Mutating a nanobody against Clostridium ribose-5-phosphate isomerase

A phenylalanine was the most distinctive residue of this site on Clostridium ribose-5-phosphate isomerase. It sat on an acidic helix near the start of the chain, and the site also took in a helix rich in lysine and isoleucine near the end. The binder was a 113-residue nanobody. All structures and binding effects here were model predictions, so experiments might show something different.

Target sequence: MKQDALDDLLEFVLGINGMSLEDMVDFLRKKENLYMLILIMKDYHFLHDKRVKEILGEHNKNINSTLRKAEEKILINSSFREKYFRIDEKIKKII

Starting nanobody: QVQLVESGGGLVQPGRSLRLSCAASGYTGPFVLMAWYRQAPGKQRELVASITKSGRTKYADSVKGRFTISRDNGKNTVYLQMNSLKPEDTAVYYCNVVEKDYWGQGTQVTVSS

Folding the sequences together gives this model.
């Protein structure tokens, strides 16, 4: 049985920035945060979860384009890539 | 600003129990992911146990069945109940708030016959 793994994952990602689930709309206004969340949700197989779709809202309209841009940012921006891998490493070791 | 203070360490004989506590100050909301790590001399720091705000736990294989992590979200306090202690559990134990990279100063646990 799932033990709220998605909620824990979401709160962990937001918690890095000192934000809670109530702050999600503001969190996603910044492209870097949107890209980070979408990449993590894809990698942990939550991108199509009903709750994640509700959180993404209008961002769902361009989800494939946004994912492509996020994957490109991983390839070309070392600061963003290092942040992603640091977060992912912690998620894998603890959640 | 935020301080994590571990307590409850000590010197005990094999088979005995200890309970570690870690209290946080300077923050008013519950932390998302709290963990205990340990480091023995000459070894890398390793995860012992973690607990999420929702109560999901994870344990290192070497401590499963012997150690229990718990937390009090209202007090931002995490606990580690350590039963059936073995000499290989000897280490400095550190409290960690994972999403913030906050660390305590550590508490020594020594298990020796």
């Amino acid at each position: 049985m799932k033990q709220d793994a998605l909620d824990d994952l979401l709160e962990f990602v937001l918690g890095i920035n000192g934000m809670s689930l109530e702050d999600m709309v503001d969190f996603l206004r910044k492209k870097e945060n949107l890209y980070m969340l979408i990449l993590i949700m894809k990698d942990y197989h939550f991108l199509h979860d009903k709750r994640v779709k509700e959180i993404l809202g209008e961002h769902n309209k361009n989800i494939n384009s946004t994912l492509r841009k996020a994957e490109e940012k991983i390839l070309i921006n070392s600061s963003f890539r290092e942040k992603y891998f640091r977060i992912d490493e912690k998620i894998k070791k603890i959640i | 600003q935020v301080q994590l203070v571990e307590s409850g360490g000590g010197l005990v004989q094999p088979g005995r129990s200890l309970r570690l506590s870690c209290a946080a100050s300077g923050y008013t909301g519950p932390f998302v992911l709290m963990a205990w790590y340990r480091q023995a001399p000459g070894k890398q720091r390793e995860l012992v146990a973690s607990i999420t705000k929702s109560g999901r736990t994870k344990y290192a294989d070497s401590v499963k069945g012997r150690f229990t992590i718990s937390r009090d979200n209202g007090k931002n306090t995490v606990y580690l109940q350590m039963n059936s202690l073995k000499p290989e559990d000897t280490a400095v134990y550190y409290c960690n708030v994972v999403e913030k990279d906050y660390w305590g100063q550590g508490t020594q646990v020594t298990v020796s016959s």

Numbering runs sequentially along each chain and follows no antibody scheme. The starting nanobody served as the first working design, and each mutant was made from, and compared with, the best design up to that point.

L33Y changed a CDR1 leucine that rested against the target's F12 and I94. The mutant was predicted to associate far less readily than the working design. It could not be placed reliably on the target, so its contacts were unknown. A rigid ring with a polar tip was probably too much to fit against these hydrophobic side chains.

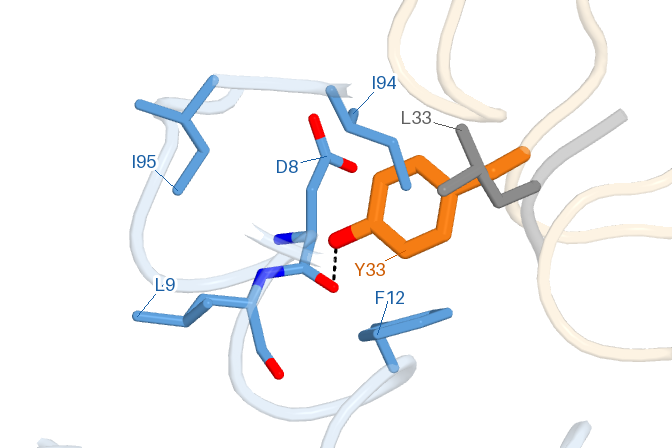
L33Y near target D8, F12 and I94, with the old side chain in gray, the new one in orange and target residues in blue. Each close-up shows one of several predicted models, with close polar atoms joined by dashes; some don't hold up in repeat predictions, and the text doesn't count them.

K58W replaced a CDR2 lysine that hydrogen-bonded to the backbone of target K92 and K93 and lay against K93 and I94. The model estimated that this greatly diminished binding. No dependable binding arrangement emerged. A bulky indole would likely struggle to reach backbone carbonyls the way a slender, flexible lysine can.

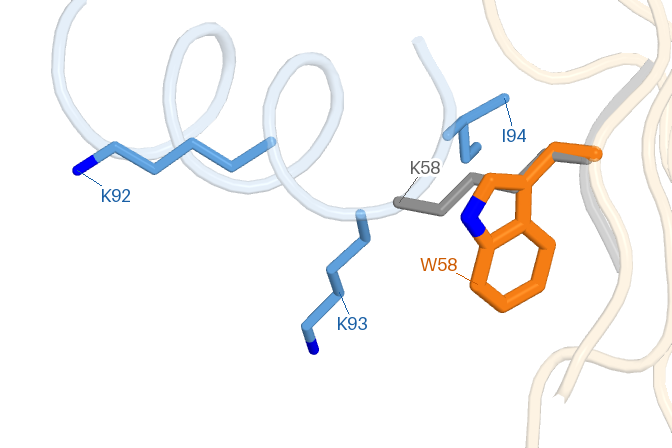
K58W laid onto the earlier design's pose, with target K92, K93 and I94.

S54N altered a CDR2 serine that hydrogen-bonded to target D8. This mutant was predicted to be a stronger binder and became the working design. The asparagine bonded to both D8 and E11, plausibly because its amide reached farther along the acidic helix. Elsewhere, the binder's Y37 met target K93, S50 bonded to the K93 backbone, and K58 traded its K93 backbone bond for one to I95, while V98 lost touch with I94. Those adjustments may also have contributed.

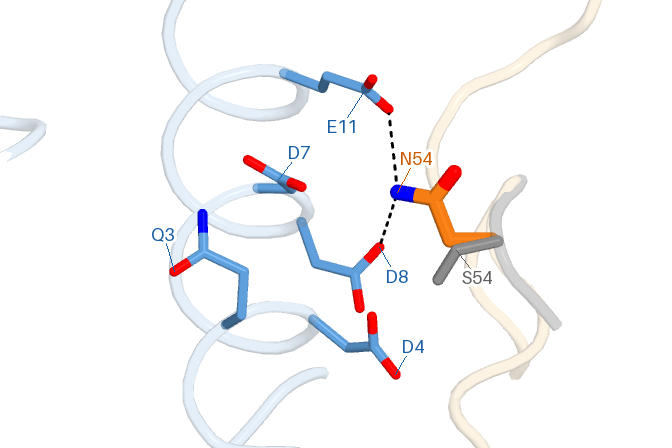
S54N with target D8, E11 and nearby residues.

V98I added a carbon to a CDR3 valine that sat against target F12, K90 and K93. In the prediction, the mutant associated much less readily than the working design, and its position on the target was uncertain. Since isoleucine keeps valine's branching and hydrophobic character, a lack of room was the simplest explanation.

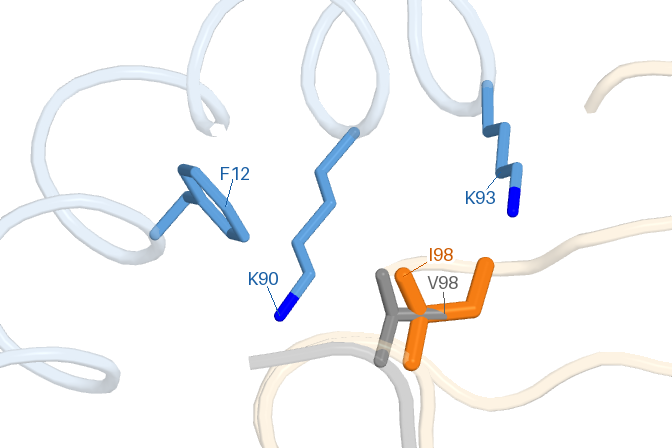
V98I with target F12, K90 and K93.

L33A shortened the CDR1 leucine that contacted target F12 and I94. The model estimated that it boosted binding, so the working design now carried L33A/S54N. Alanine still touched both residues. The binder's V98 regained target I94, while V98 and Y37 both lost K93. Taken with the tyrosine result, this suggested a tight space where a methyl group let the surrounding side chains settle more comfortably.

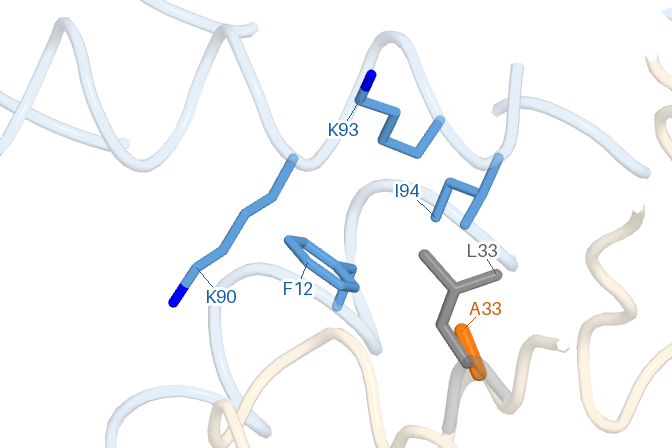
L33A with target F12, K90, K93 and I94.

S50F put an aromatic ring in place of a CDR2 serine that hydrogen-bonded to the backbone of target K93. The mutant was predicted to be a far weaker binder than the working design, and the model found no convincing placement for it. Phenylalanine has no hydroxyl to offer, and it probably also crowded the end of the target helix.

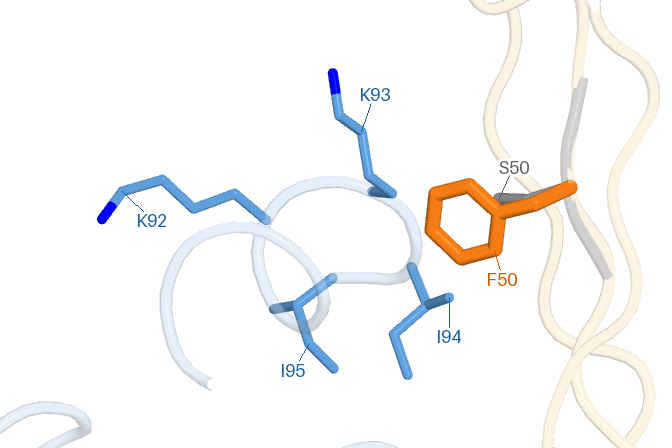
S50F laid onto the earlier design's pose, with target K92 through I95.

V98P changed the CDR3 valine, which by then contacted target F12, K90 and I94. This mutant was expected to associate far less readily than the working design. Its bound structure was too uncertain to interpret. Proline is close to valine in size, but it restricts the backbone and lacks an amide hydrogen, so it may have distorted the base of this short loop.

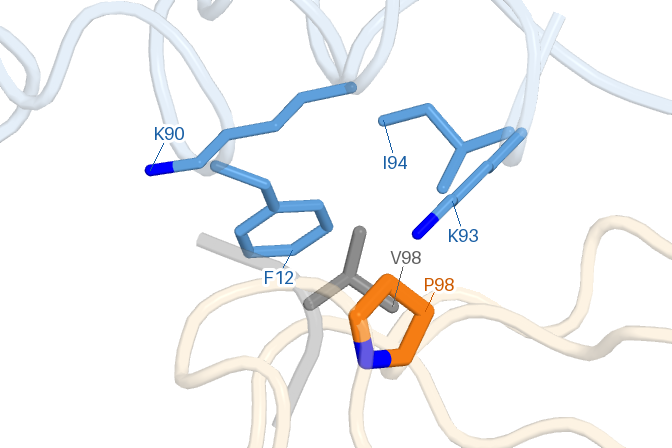
V98P with target F12, K90, K93 and I94.

V98G removed that same side chain from its place against target F12, K90 and I94. The model estimated a large loss of binding. The nanobody shifted on the target, leaving the glycine only grazing S78, R81 and E82. Binder A33 lost I94, and the hydrogen bonds from S50 to the K93 backbone and from T52 to D8 disappeared. With larger, constrained and absent side chains all faring badly, valine appeared to be a closely fitted anchor.

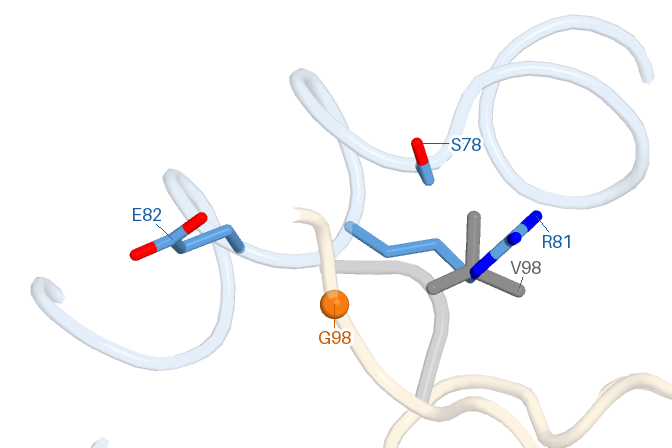
V98G with the old binder laid onto the new pose, showing target S78, R81 and E82.

K58N swapped out the CDR2 lysine, which now bonded to the backbone of target K92 and I95 and leaned on K93. The predicted binding was about the same as the working design's, so lysine stayed. Asparagine made its own backbone hydrogen bonds, to I94 and I95. A positive charge therefore seemed dispensable here, provided the side chain could still bond to the target's tail.

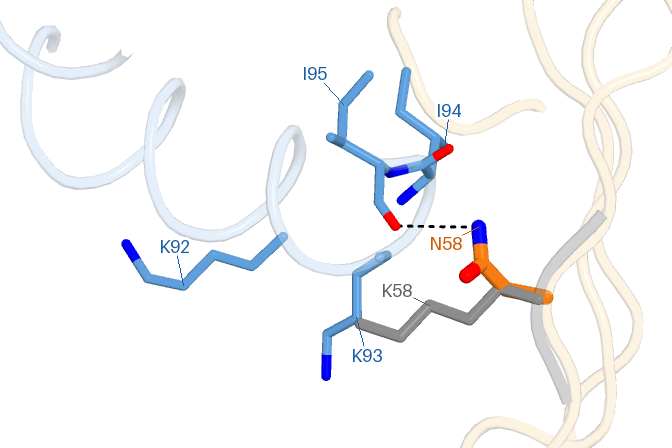
K58N with target K92, K93, I94 and I95.

T52S took a methyl group from a CDR2 threonine that hydrogen-bonded to target D8 and nestled against D8 and I94. The mutant was predicted to associate much less readily than the working design. Serine kept the hydrogen bond but lost the close packing with both residues. The methyl probably filled space beside I94 and helped hold the hydroxyl in position, which would explain why such a conservative swap cost so much.

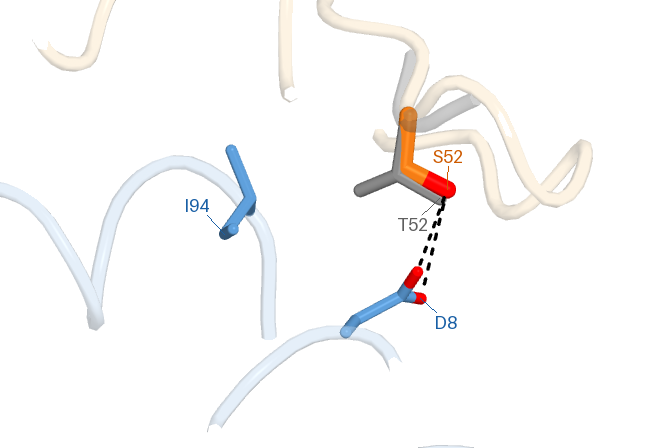
T52S with target D8 and I94.

K58D reversed the charge of the lysine that contacted target K93 and bonded to the K92 and I95 backbone. The model estimated that binding fell sharply, and it gave no trustworthy complex. The comparison with asparagine was useful, because the two are nearly the same shape. Aspartate cannot normally donate a hydrogen bond to a carbonyl, and its charge may have been repelled by those oxygens despite the target lysines nearby.

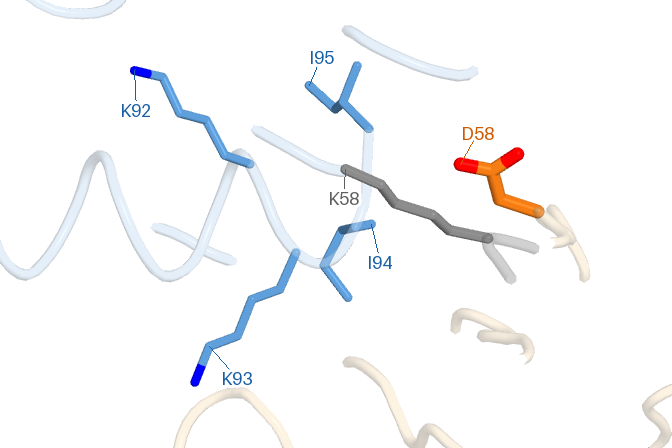
K58D with target K92, K93, I94 and I95.

N54Y replaced the CDR2 asparagine, whose hydrogen bond in the working design went to target D8. The mutant was predicted to be a much weaker binder. Tyrosine lay across D7, D8 and E11 without keeping that bond. Binder A33 also lost target I94, and K100 lost its bond to the I16 backbone. This acidic surface seemed to suit a compact donor such as serine or asparagine better than a broad ring.

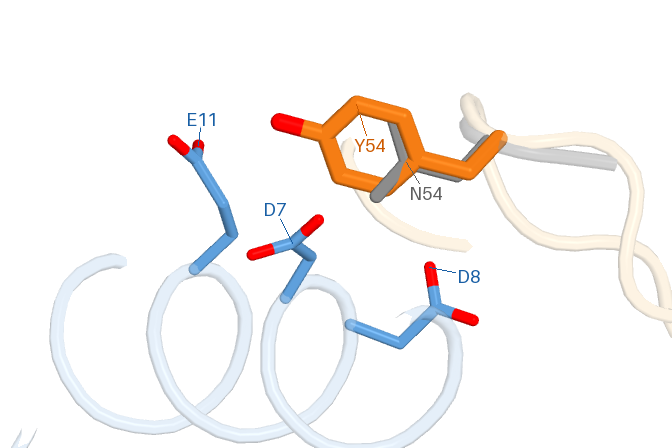
N54Y with target D7, D8 and E11.

A33S added a hydroxyl to the CDR1 alanine that touched target F12 and I94. The mutant was computed to associate far less readily than the working design. Serine made only marginal contact with either residue, and binder V32 lost F12. New hydrogen bonds, from R56 to the target's I94 backbone and from the E99 backbone to K90, did not compensate. Position 33 apparently needed to be nonpolar as well as small, since burying a hydroxyl means stripping away its water.

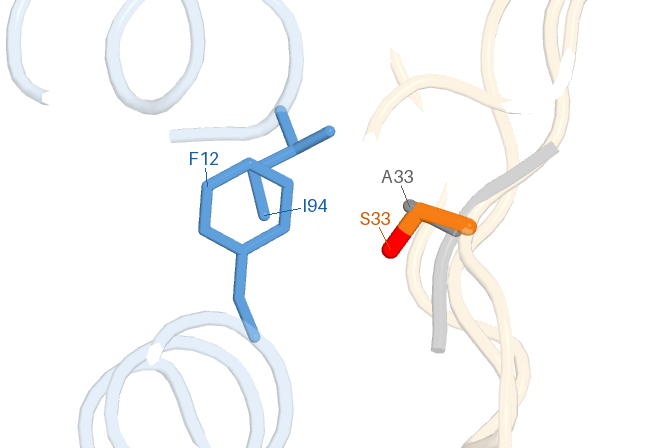
A33S with target F12 and I94.

V32Y enlarged a CDR1 valine that rested on target E11 and F12. The model estimated that it strongly diminished binding. Tyrosine hydrogen-bonded to the side chain and backbone of D8 and contacted D8 and E11, but no longer F12. Binder Y37 gained a bond to target K93, while A33 and V98 lost I94 and E99 lost G15. The added polar contacts seemed a poor exchange for the hydrophobic fit.

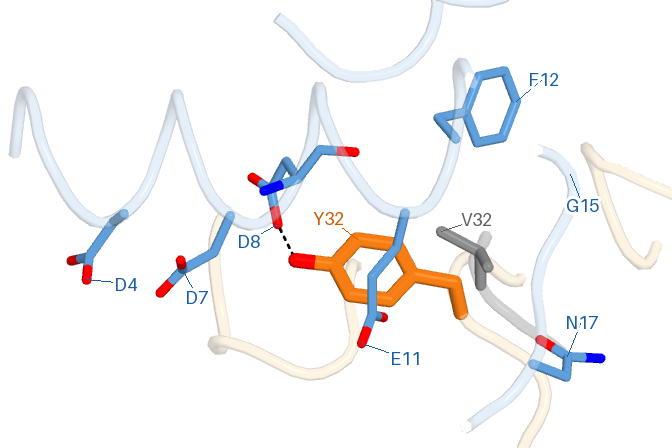
V32Y with target D8, E11, F12 and surrounding residues.

K53L substituted a CDR2 lysine that lay along target E11 and formed a salt bridge with it. The mutant was predicted to be a far weaker binder than the working design. Leucine hardly reached E11. Binder K58 picked up target I94, but A33 lost it, and E99 came away from G15 and I16. Removing the positive partner of an acidic residue was the likely cause.

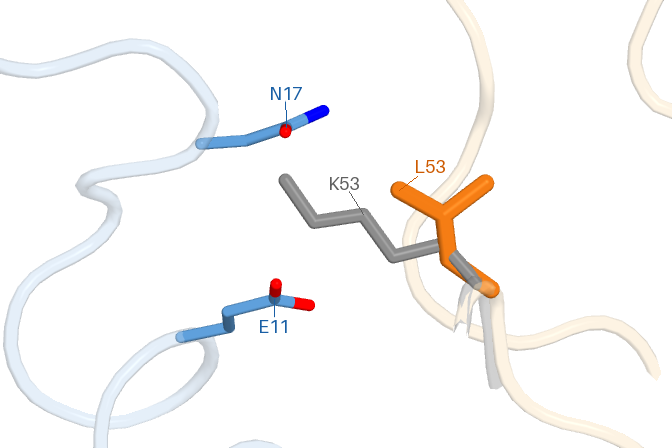
K53L with target E11 and N17.

K100G removed a CDR3 lysine that hydrogen-bonded to the backbone of target I16. In the model, the mutant associated much less readily than the working design. Glycine made no lasting contact, neighboring E99 lost target G15 and I16, and A33 lost I94, although Y37 met K93 and R56 bonded to the I94 backbone. Lysine may have tethered the loop to the helix end, though glycine's extra flexibility could also have been responsible.

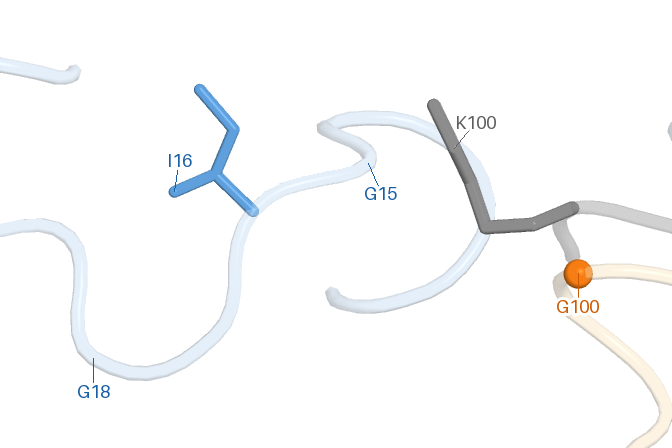
K100G with target G15, I16 and G18.

K53Q put a neutral amide in place of the CDR2 lysine that formed the salt bridge with target E11. The model estimated a steep drop in binding. Glutamine did hydrogen-bond to E11, but binder A33 lost target I94 and K100 lost its bond to the I16 backbone. Together with the leucine result, this suggested that the charge itself mattered at position 53, unlike at position 58.

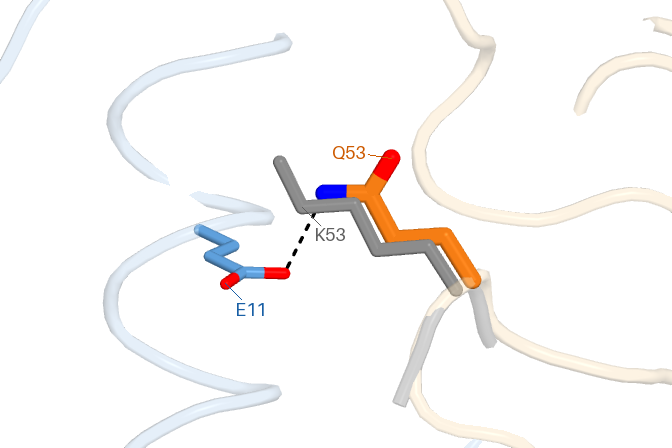
K53Q with target E11.

The best design overall was L33A/S54N. It was predicted to bind far better than the starting nanobody, and its interface was modelled with confidence.

Final nanobody: QVQLVESGGGLVQPGRSLRLSCAASGYTGPFVAMAWYRQAPGKQRELVASITKNGRTKYADSVKGRFTISRDNGKNTVYLQMNSLKPEDTAVYYCNVVEKDYWGQGTQVTVSS

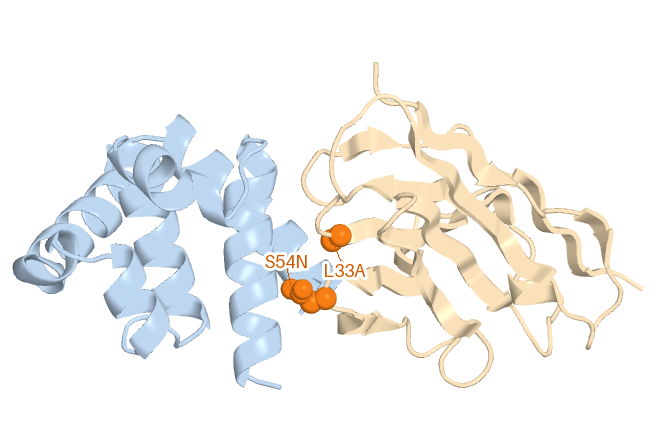
The final complex, with the target in pale blue, the binder in pale orange and the L33A/S54N side chains as orange spheres.

Around target F12 and I94, the predictions favored compact, nonpolar binder side chains: valine at 32, alanine at 33 and valine at 98, with threonine at 52 supplying both a methyl for I94 and a hydroxyl for D8. Along the acidic helix they favored asparagine at 54 next to D8 and a positive charge at 53 opposite E11. At the target's tail they favored hydrogen bonds to the backbone, from serine at 50 and either lysine or asparagine at 58, while lysine at 100 held the I16 backbone. Binder R56 and D101 formed salt bridges with target D8 and K90, and E99 covered F12, G15 and I16, but these positions were never mutated, so their importance was untested.

The predictions argued against aromatic rings at binder positions 32, 33, 50, 54 and 58, a hydroxyl at 33, an acid at 58, a neutral residue at 53, glycine at 100 and every replacement tried at 98. Even a single methyl added at 98 or removed at 52 carried a large predicted cost, so a close fit appeared to count for more on this target than extra bulk.